Student: This site on holo-[acyl-carrier-protein] synthase from Bacillales mixes greasy side chains with acidic ones and exposed backbone. How can a nanobody cover the greasy parts without stranding polar groups away from water?

The target sequence is: MIVGIGIDLVEMQRIKEMIEKQPKFLDRILTENEMTVFHSLSKKRQVEFLAGRFAAKEACSKAFGTGIGKEISFQDIEILNDEKGKPILKVDFPYIAHISITHTEHYAAAQVVFEEIR

The starting nanobody is: QLQLVESGGGLVQPGGSLRLSCEASGFTVSENGMGWYRQAPGKQRELVAFITSRGLIRYADSVKGRFTISRDNAKNTVYLQMNSLRPEDTAIYYCVTREWDGVEPEVYWGKGTPVTVSS

Co-folded model of the target and the binder:
Amino acid sequence: MIVGIGIDLVEMQRIKEMIEKQPKFLDRILTENEMTVFHSLSKKRQVEFLAGRFAAKEACSKAFGTGIGKEISFQDIEILNDEKGKPILKVDFPYIAHISITHTEHYAAAQVVFEEIR
Amino acid sequence: QLQLVESGGGLVQPGGSLRLSCEASGFTVSENGMGWYRQAPGKQRELVAFITSRGLIRYADSVKGRFTISRDNAKNTVYLQMNSLRPEDTAIYYCVTREWDGVEPEVYWGKGTPVTVSS
Repeated sequence: MIVGIGIDLVEMQRIKEMIEKQPKFLDRILTENEMTVFHSLSKKRQVEFLAGRFAAKEACSKAFGTGIGKEISFQDIEILNDEKGKPILKVDFPYIAHISITHTEHYAAAQVVFEEIR
Repeated sequence: QLQLVESGGGLVQPGGSLRLSCEASGFTVSENGMGWYRQAPGKQRELVAFITSRGLIRYADSVKGRFTISRDNAKNTVYLQMNSLRPEDTAIYYCVTREWDGVEPEVYWGKGTPVTVSS
């Protein structure tokens, strides 16, 4: 049974400005493992990566039903790719998580679906 | 290796209380999200409550205000205190966790402990 759905859309320009002007914000958004991936990327790919992860974490918090805040933080959510390049959402909720991330030149979008385990 | 063992189920009258325990071995409850699911006869398994590694707690609407999930990290155990029990709470209660070995999560279930609420 599906218990939550979330979608988020974020402007690439907002993310680009965040990287340039607010580097402490990267530490709040990305986990240590995600930060390692981020720093291995070109500047263009860094903007795409951060935008995708930001959108995904916002979508995750919407699917959970709280938004990012006191109950769930960016650090409680980790998205890393498997060997095939598929994003895998890691949270310690007892749900099955499904995630998809896409971007254009100007936007990143993510969708998260939670369902009960079975 | 990894095991979840539930206990504390039984027969209770409506309005009564039970405390379920889930003792874990092969992993640490403080480092993993832990949950309780239940399955009534002829129904789908449904989530009852969960607690995350950071202590975020959620309840199904049907049990909110009556059930309390907690954990004792020293005993590596998660509890479900069930108060004001109703006949519709009759089910087999399962402890569940997910553990990541690599990228794919593994799901671990206990054997279940039956709860019957009846006059």

Tutor: We can compare candidates with the parent, meaning the best design so far. All structures and outcomes here are computed predictions, not measurements, and real binding may differ. Mutations are always in the binder, and numbering runs sequentially along each chain, without an antibody scheme.

Student: Binder Val103, in CDR3, rests against target Asp82 and Ile88. What does Val103Ile do?

Tutor: The modelled interface is essentially unchanged, so the parent stays. Isoleucine keeps target Ile88 and trades Asp82 for Leu80, apparently an even exchange.

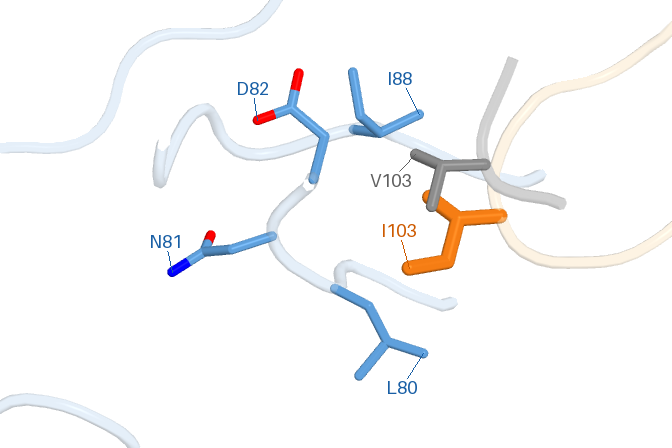
Val103Ile, with the old side chain gray, the new one orange, and target Leu80, Asn81, Asp82 and Ile88 blue. Here and below, any dashes link polar atoms that lie close in one sampled model; a bond that most other predictions lack is treated as absent in the text.

Student: In CDR2, Thr52 lies against target Asp92 and Phe93. What about Thr52Asp?

Tutor: The modelled interface deteriorates sharply. No reliable pose emerges, so there are no new contacts to read. A carboxylate beside target Asp92 would probably be repelled, and costly to bury against an aromatic ring.

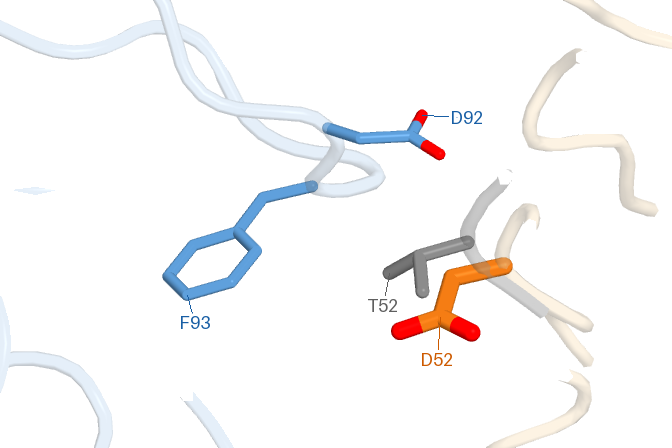
Thr52Asp beside target Asp92 and Phe93.

Student: Back at Val103, next to target Asp82 and Ile88, how does Val103Met fare?

Tutor: It comes out level with the parent and is not kept. Methionine adds target Leu80 and Lys90 to its neighbours, and the backbone of binder Gly102 hydrogen-bonds to that lysine. Touching more of the target does not necessarily help.

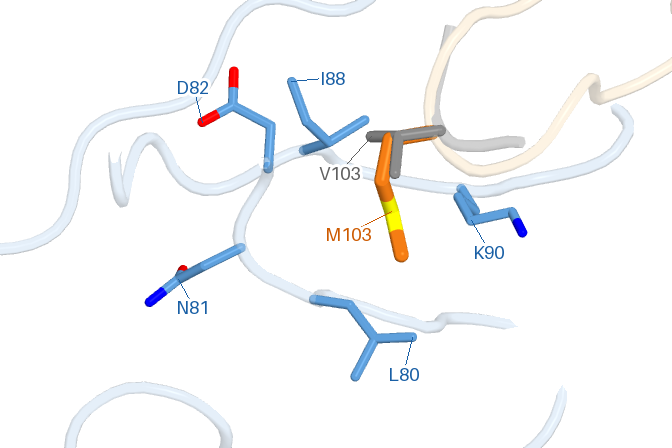
Val103Met among target Leu80, Asp82, Ile88 and Lys90.

Student: Arg58 in CDR2 leans on target Phe64, hydrogen-bonds to its backbone and pairs with Glu71. Arg98 in CDR3 bonds to the backbone of target Val91, Phe93 and Tyr95 and touches Ile117. What follows from Arg58Ile + Arg98Val?

Tutor: A severe deterioration, with no dependable placement of the binder. Neither new side chain can donate hydrogen bonds, which likely matters, though this candidate cannot separate the two mutations.

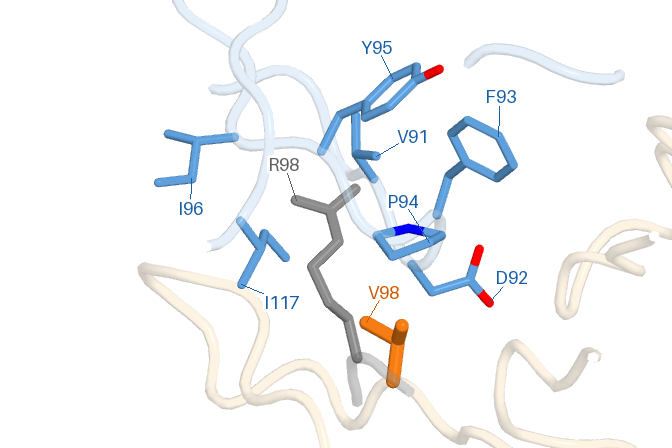
Arg98Val with target Val91, Phe93, Tyr95 and Ile117.

Student: Glu99, in CDR3, has no consistent contact with the target. Does Glu99Arg matter?

Tutor: The modelled interface improves, and this candidate becomes the parent. The arginine finds no lasting partner either, so contacts do not explain the gain. Replacing negative charge with positive may suit an acidic site.

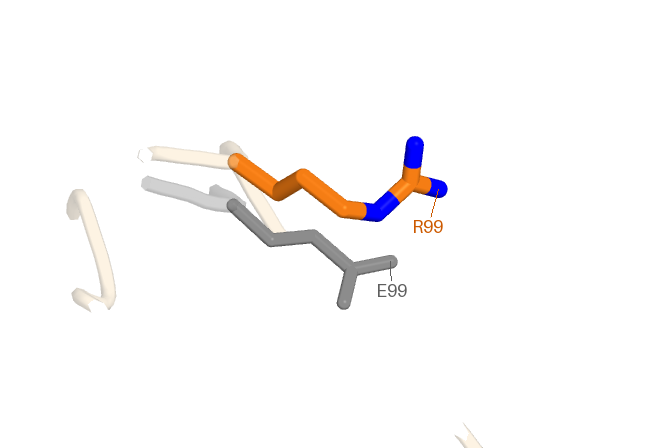
Glu99Arg, with no target residue near enough to be drawn.

Student: In this parent, Val103 still meets target Asp82 and Ile88. What happens with Val103Thr?

Tutor: The modelled interface holds steady, and valine stays. Threonine keeps both neighbours, while binder Trp100 gains contact with target Ile88. Position 103 seems tolerant of modest changes in size and polarity.

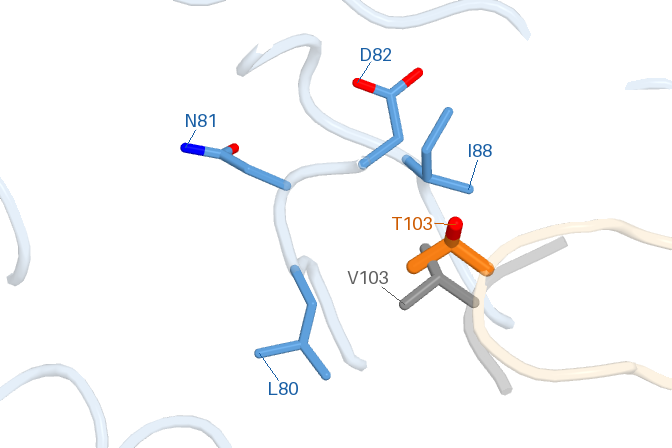
Val103Thr near target Leu80, Asp82 and Ile88.

Student: Binder Arg58 holds target Phe64 by contact and a backbone hydrogen bond, and Val107 in CDR3 touches target Ile117. What about Arg58Gln + Val107Tyr?

Tutor: Together they make the modelled interface deteriorate greatly. Glutamine leaves target Phe64 for Phe93 and a hydrogen bond to Tyr95, while the new tyrosine covers target Pro94 and Ile117. In the binder framework, Tyr37 and Leu47 lose their hydrogen bonds to target Ile117 and Glu116, respectively. The disturbance seems to spread, but either mutation could be responsible.

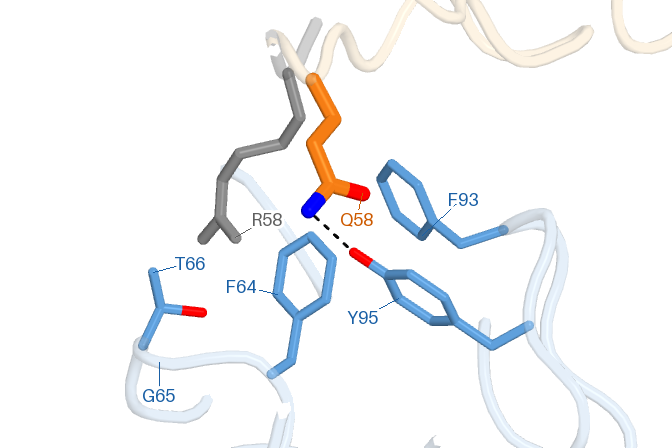
Arg58Gln with target Phe64, Phe93 and Tyr95.

Student: Phe50 in CDR2 nestles among target Phe64, Phe93, Pro94 and Tyr95, and binder Leu56 touches target Phe64 and Glu71. How does Phe50Tyr + Leu56Ala do?

Tutor: The deterioration is large. Tyrosine retains only target Phe93 and Pro94, and alanine only Glu71, so both positions let go of Phe64. An added hydroxyl and a shortened side chain plausibly fit this hydrophobic patch poorly, though their shares are unknown.

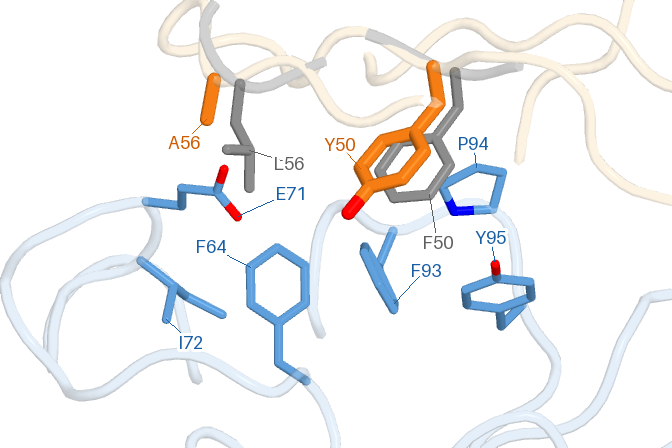
Phe50Tyr + Leu56Ala with target Phe64, Glu71, Phe93, Pro94 and Tyr95.

Student: Suppose only Leu56 changes, from its place against target Phe64 and Glu71. What does Leu56Lys give?

Tutor: The modelled interface deteriorates. Lysine forms a salt bridge with target Asp76 but leaves Phe64, and binder Phe50 loses target Phe64 and Tyr95. The charge pair apparently cannot repay the lost hydrophobic cover.

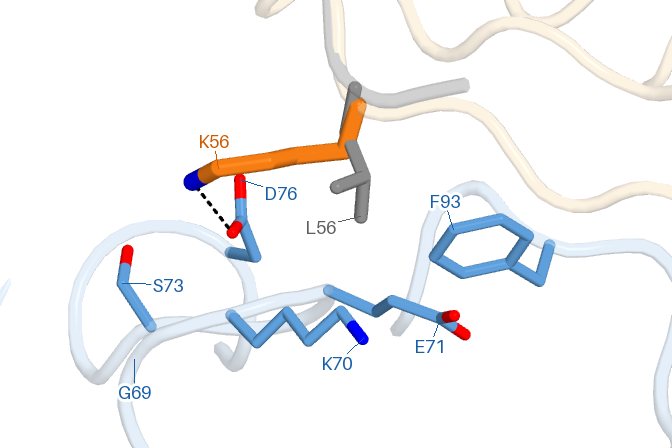
Leu56Lys, with the old binder laid onto the new pose, near target Glu71, Ser73, Asp76 and Phe93.

Student: And Arg58Met alone, given the arginine's contact and backbone hydrogen bond with target Phe64?

Tutor: Here the modelled interface deteriorates badly. The pose shifts, methionine settles on target Phe93 and Tyr95, and binder Tyr37 and Leu47 lose their bonds to target Ile117 and Glu116. Methionine is long but lacks a hydrogen-bond donor, which suggests that arginine's polar tip helps position the binder.

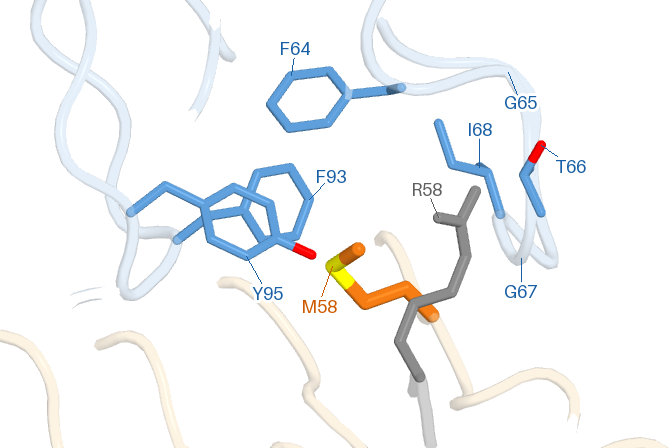
Arg58Met with target Phe64, Thr66, Phe93 and Tyr95.

Student: Gly33, in CDR1, hydrogen-bonds through its backbone to target Asp92. What comes of Gly33Ala?

Tutor: There is no appreciable change, and the parent stands. The bond persists, and the added methyl touches target Asp92 and Phe93. There seems to be room for it, without clear benefit.

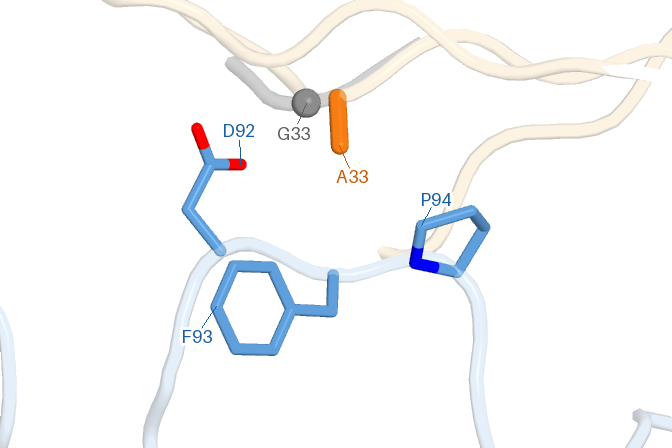
Gly33Ala beside target Asp92, Phe93 and Pro94.

Student: Binder Phe50 sits in the aromatic patch that includes target Phe64, while Ser53 in CDR2 bonds to target Asp92 through both backbone and side chain. What about Phe50Leu + Ser53Thr?

Tutor: With this pair the modelled interface deteriorates. Threonine preserves the bonds to target Asp92, and leucine keeps Phe93, Pro94 and Tyr95 but misses Phe64. The smaller side chain may fail to span the patch, although threonine could also contribute.

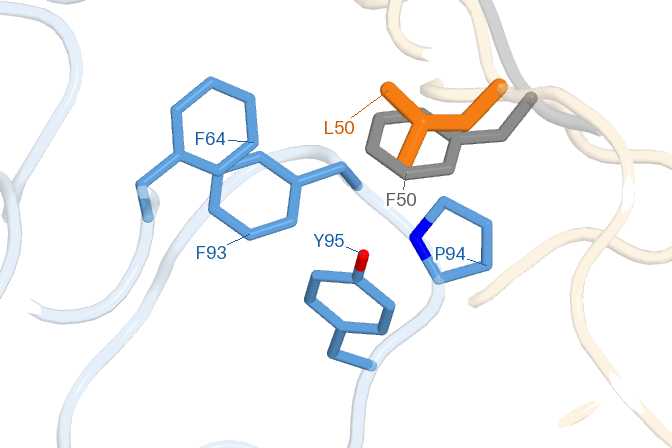
Phe50Leu among target Phe64, Phe93, Pro94 and Tyr95.

Student: In this parent, Arg98 lies along target Pro94, Tyr95 and Ile117 and bonds to the Tyr95 backbone. How does Arg98Phe fare?

Tutor: The modelled interface deteriorates steeply. The ring reaches only target Pro94, and binder Tyr37 loses its hydrogen bonds to the backbone of target Pro94 and Ile117. This stretch probably needs a flexible donor more than added hydrophobic bulk.

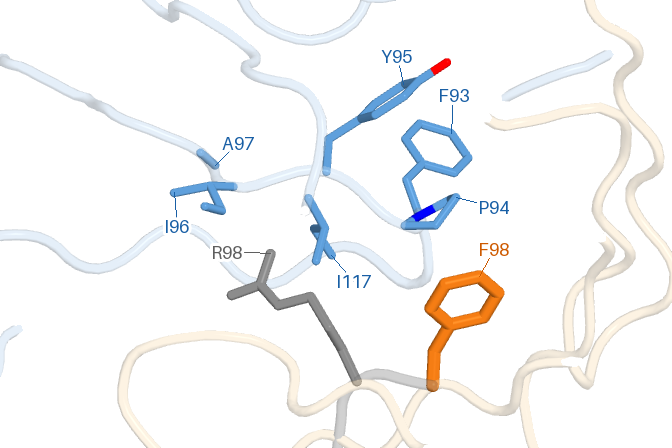
Arg98Phe with target Phe93, Pro94, Tyr95 and Ile117.

Student: Arg54 in CDR2 forms a salt bridge with target Asp76, and binder Val107 touches target Ile117. What does Arg54Lys + Val107Asn do?

Tutor: It improves the modelled interface, and both mutations pass into the parent. Lysine keeps the bridge to target Asp76, and asparagine still meets Ile117. With the same partners as before, the contacts reveal neither the reason nor which mutation helps.

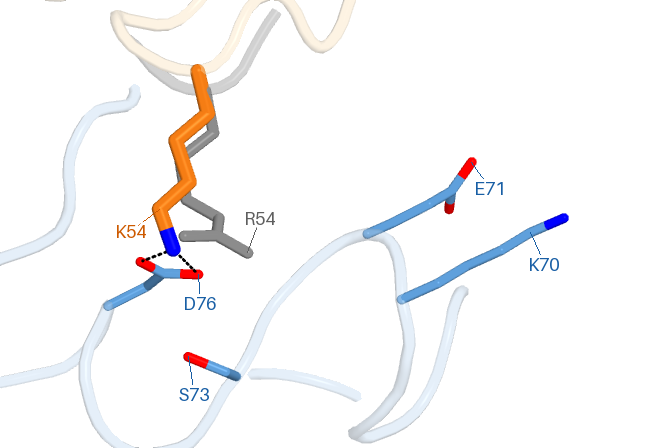
Arg54Lys near target Lys70, Glu71, Ser73 and Asp76.

Student: Binder Gly33 has its backbone bond to target Asp92, and Asp101 in CDR3 has no regular partner. What about Gly33Ala + Asp101Ser?

Tutor: The modelled interface improves, making this the parent. Alanine again touches target Asp92 and Phe93, while serine makes no lasting contact. Binder Trp100 gains target Ile88, and binder Thr52 loses target Asp92. Since Gly33Ala alone is neutral in an earlier parent, removing a negative charge may be what helps, but Asp101Ser is not seen alone.

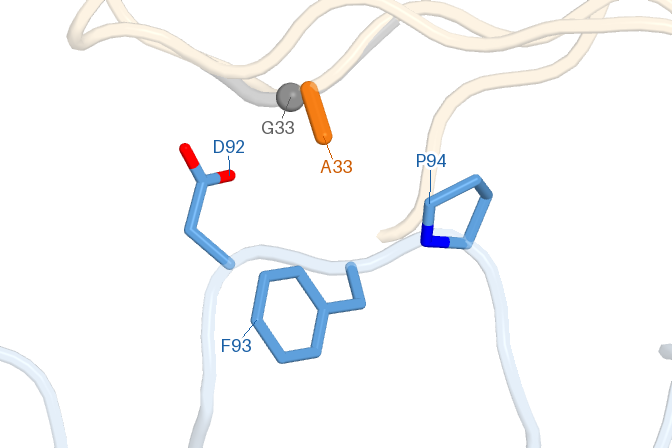
Gly33Ala with target Asp92, Phe93 and Pro94.

Student: Binder Arg58 now simply rests on target Phe64. What happens with Arg58Tyr?

Tutor: The modelled interface deteriorates, so arginine stays. Tyrosine only grazes target Tyr95. Like glutamine and methionine here, it gives up target Phe64, which may be their shared weakness.

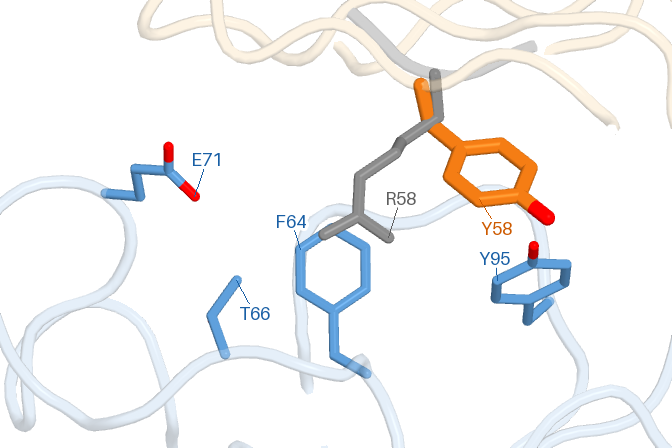
Arg58Tyr with target Phe64, Thr66, Glu71 and Tyr95.

Student: Which design is best overall?

Tutor: The one carrying Gly33Ala + Arg54Lys + Glu99Arg + Asp101Ser + Val107Asn. Its modelled interface improves greatly on the start and is predicted with confidence.

Its sequence is: QLQLVESGGGLVQPGGSLRLSCEASGFTVSENAMGWYRQAPGKQRELVAFITSKGLIRYADSVKGRFTISRDNAKNTVYLQMNSLRPEDTAIYYCVTRRWSGVEPENYWGKGTPVTVSS

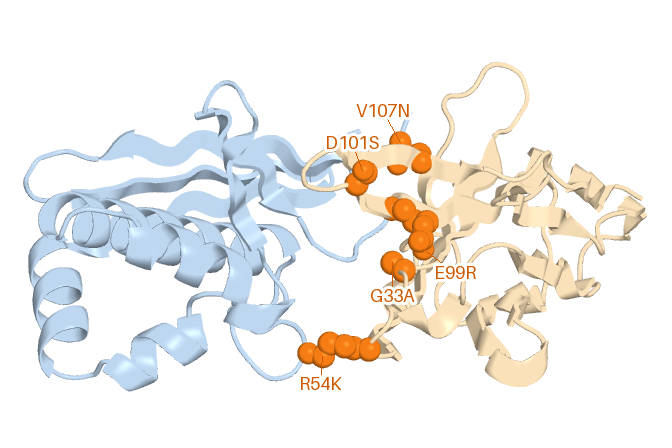
The whole final complex, with the target pale blue, the binder pale orange and side chains that differ from the start as orange spheres.

Student: So what does this target want from a binder?

Tutor: The predictions favor keeping target Phe64 and its aromatic neighbours covered, using phenylalanine at binder position 50, leucine at 56 and arginine at 58. They also favor donors for exposed target backbone: binder Arg98 for target Tyr95, and binder Tyr37 for target Pro94 and Ile117.

Around that core, they favor small, uncharged residues at binder positions 33, 52 and 53 by target Asp92, a positive side chain at 54 facing target Asp76, and apparently less negative charge in CDR3. Binder position 103 accepts several side chains without gain. The predictions argue against placing an acid next to target Asp92, replacing binder Arg58 or Arg98, or trading contact with target Phe64 for a new salt bridge.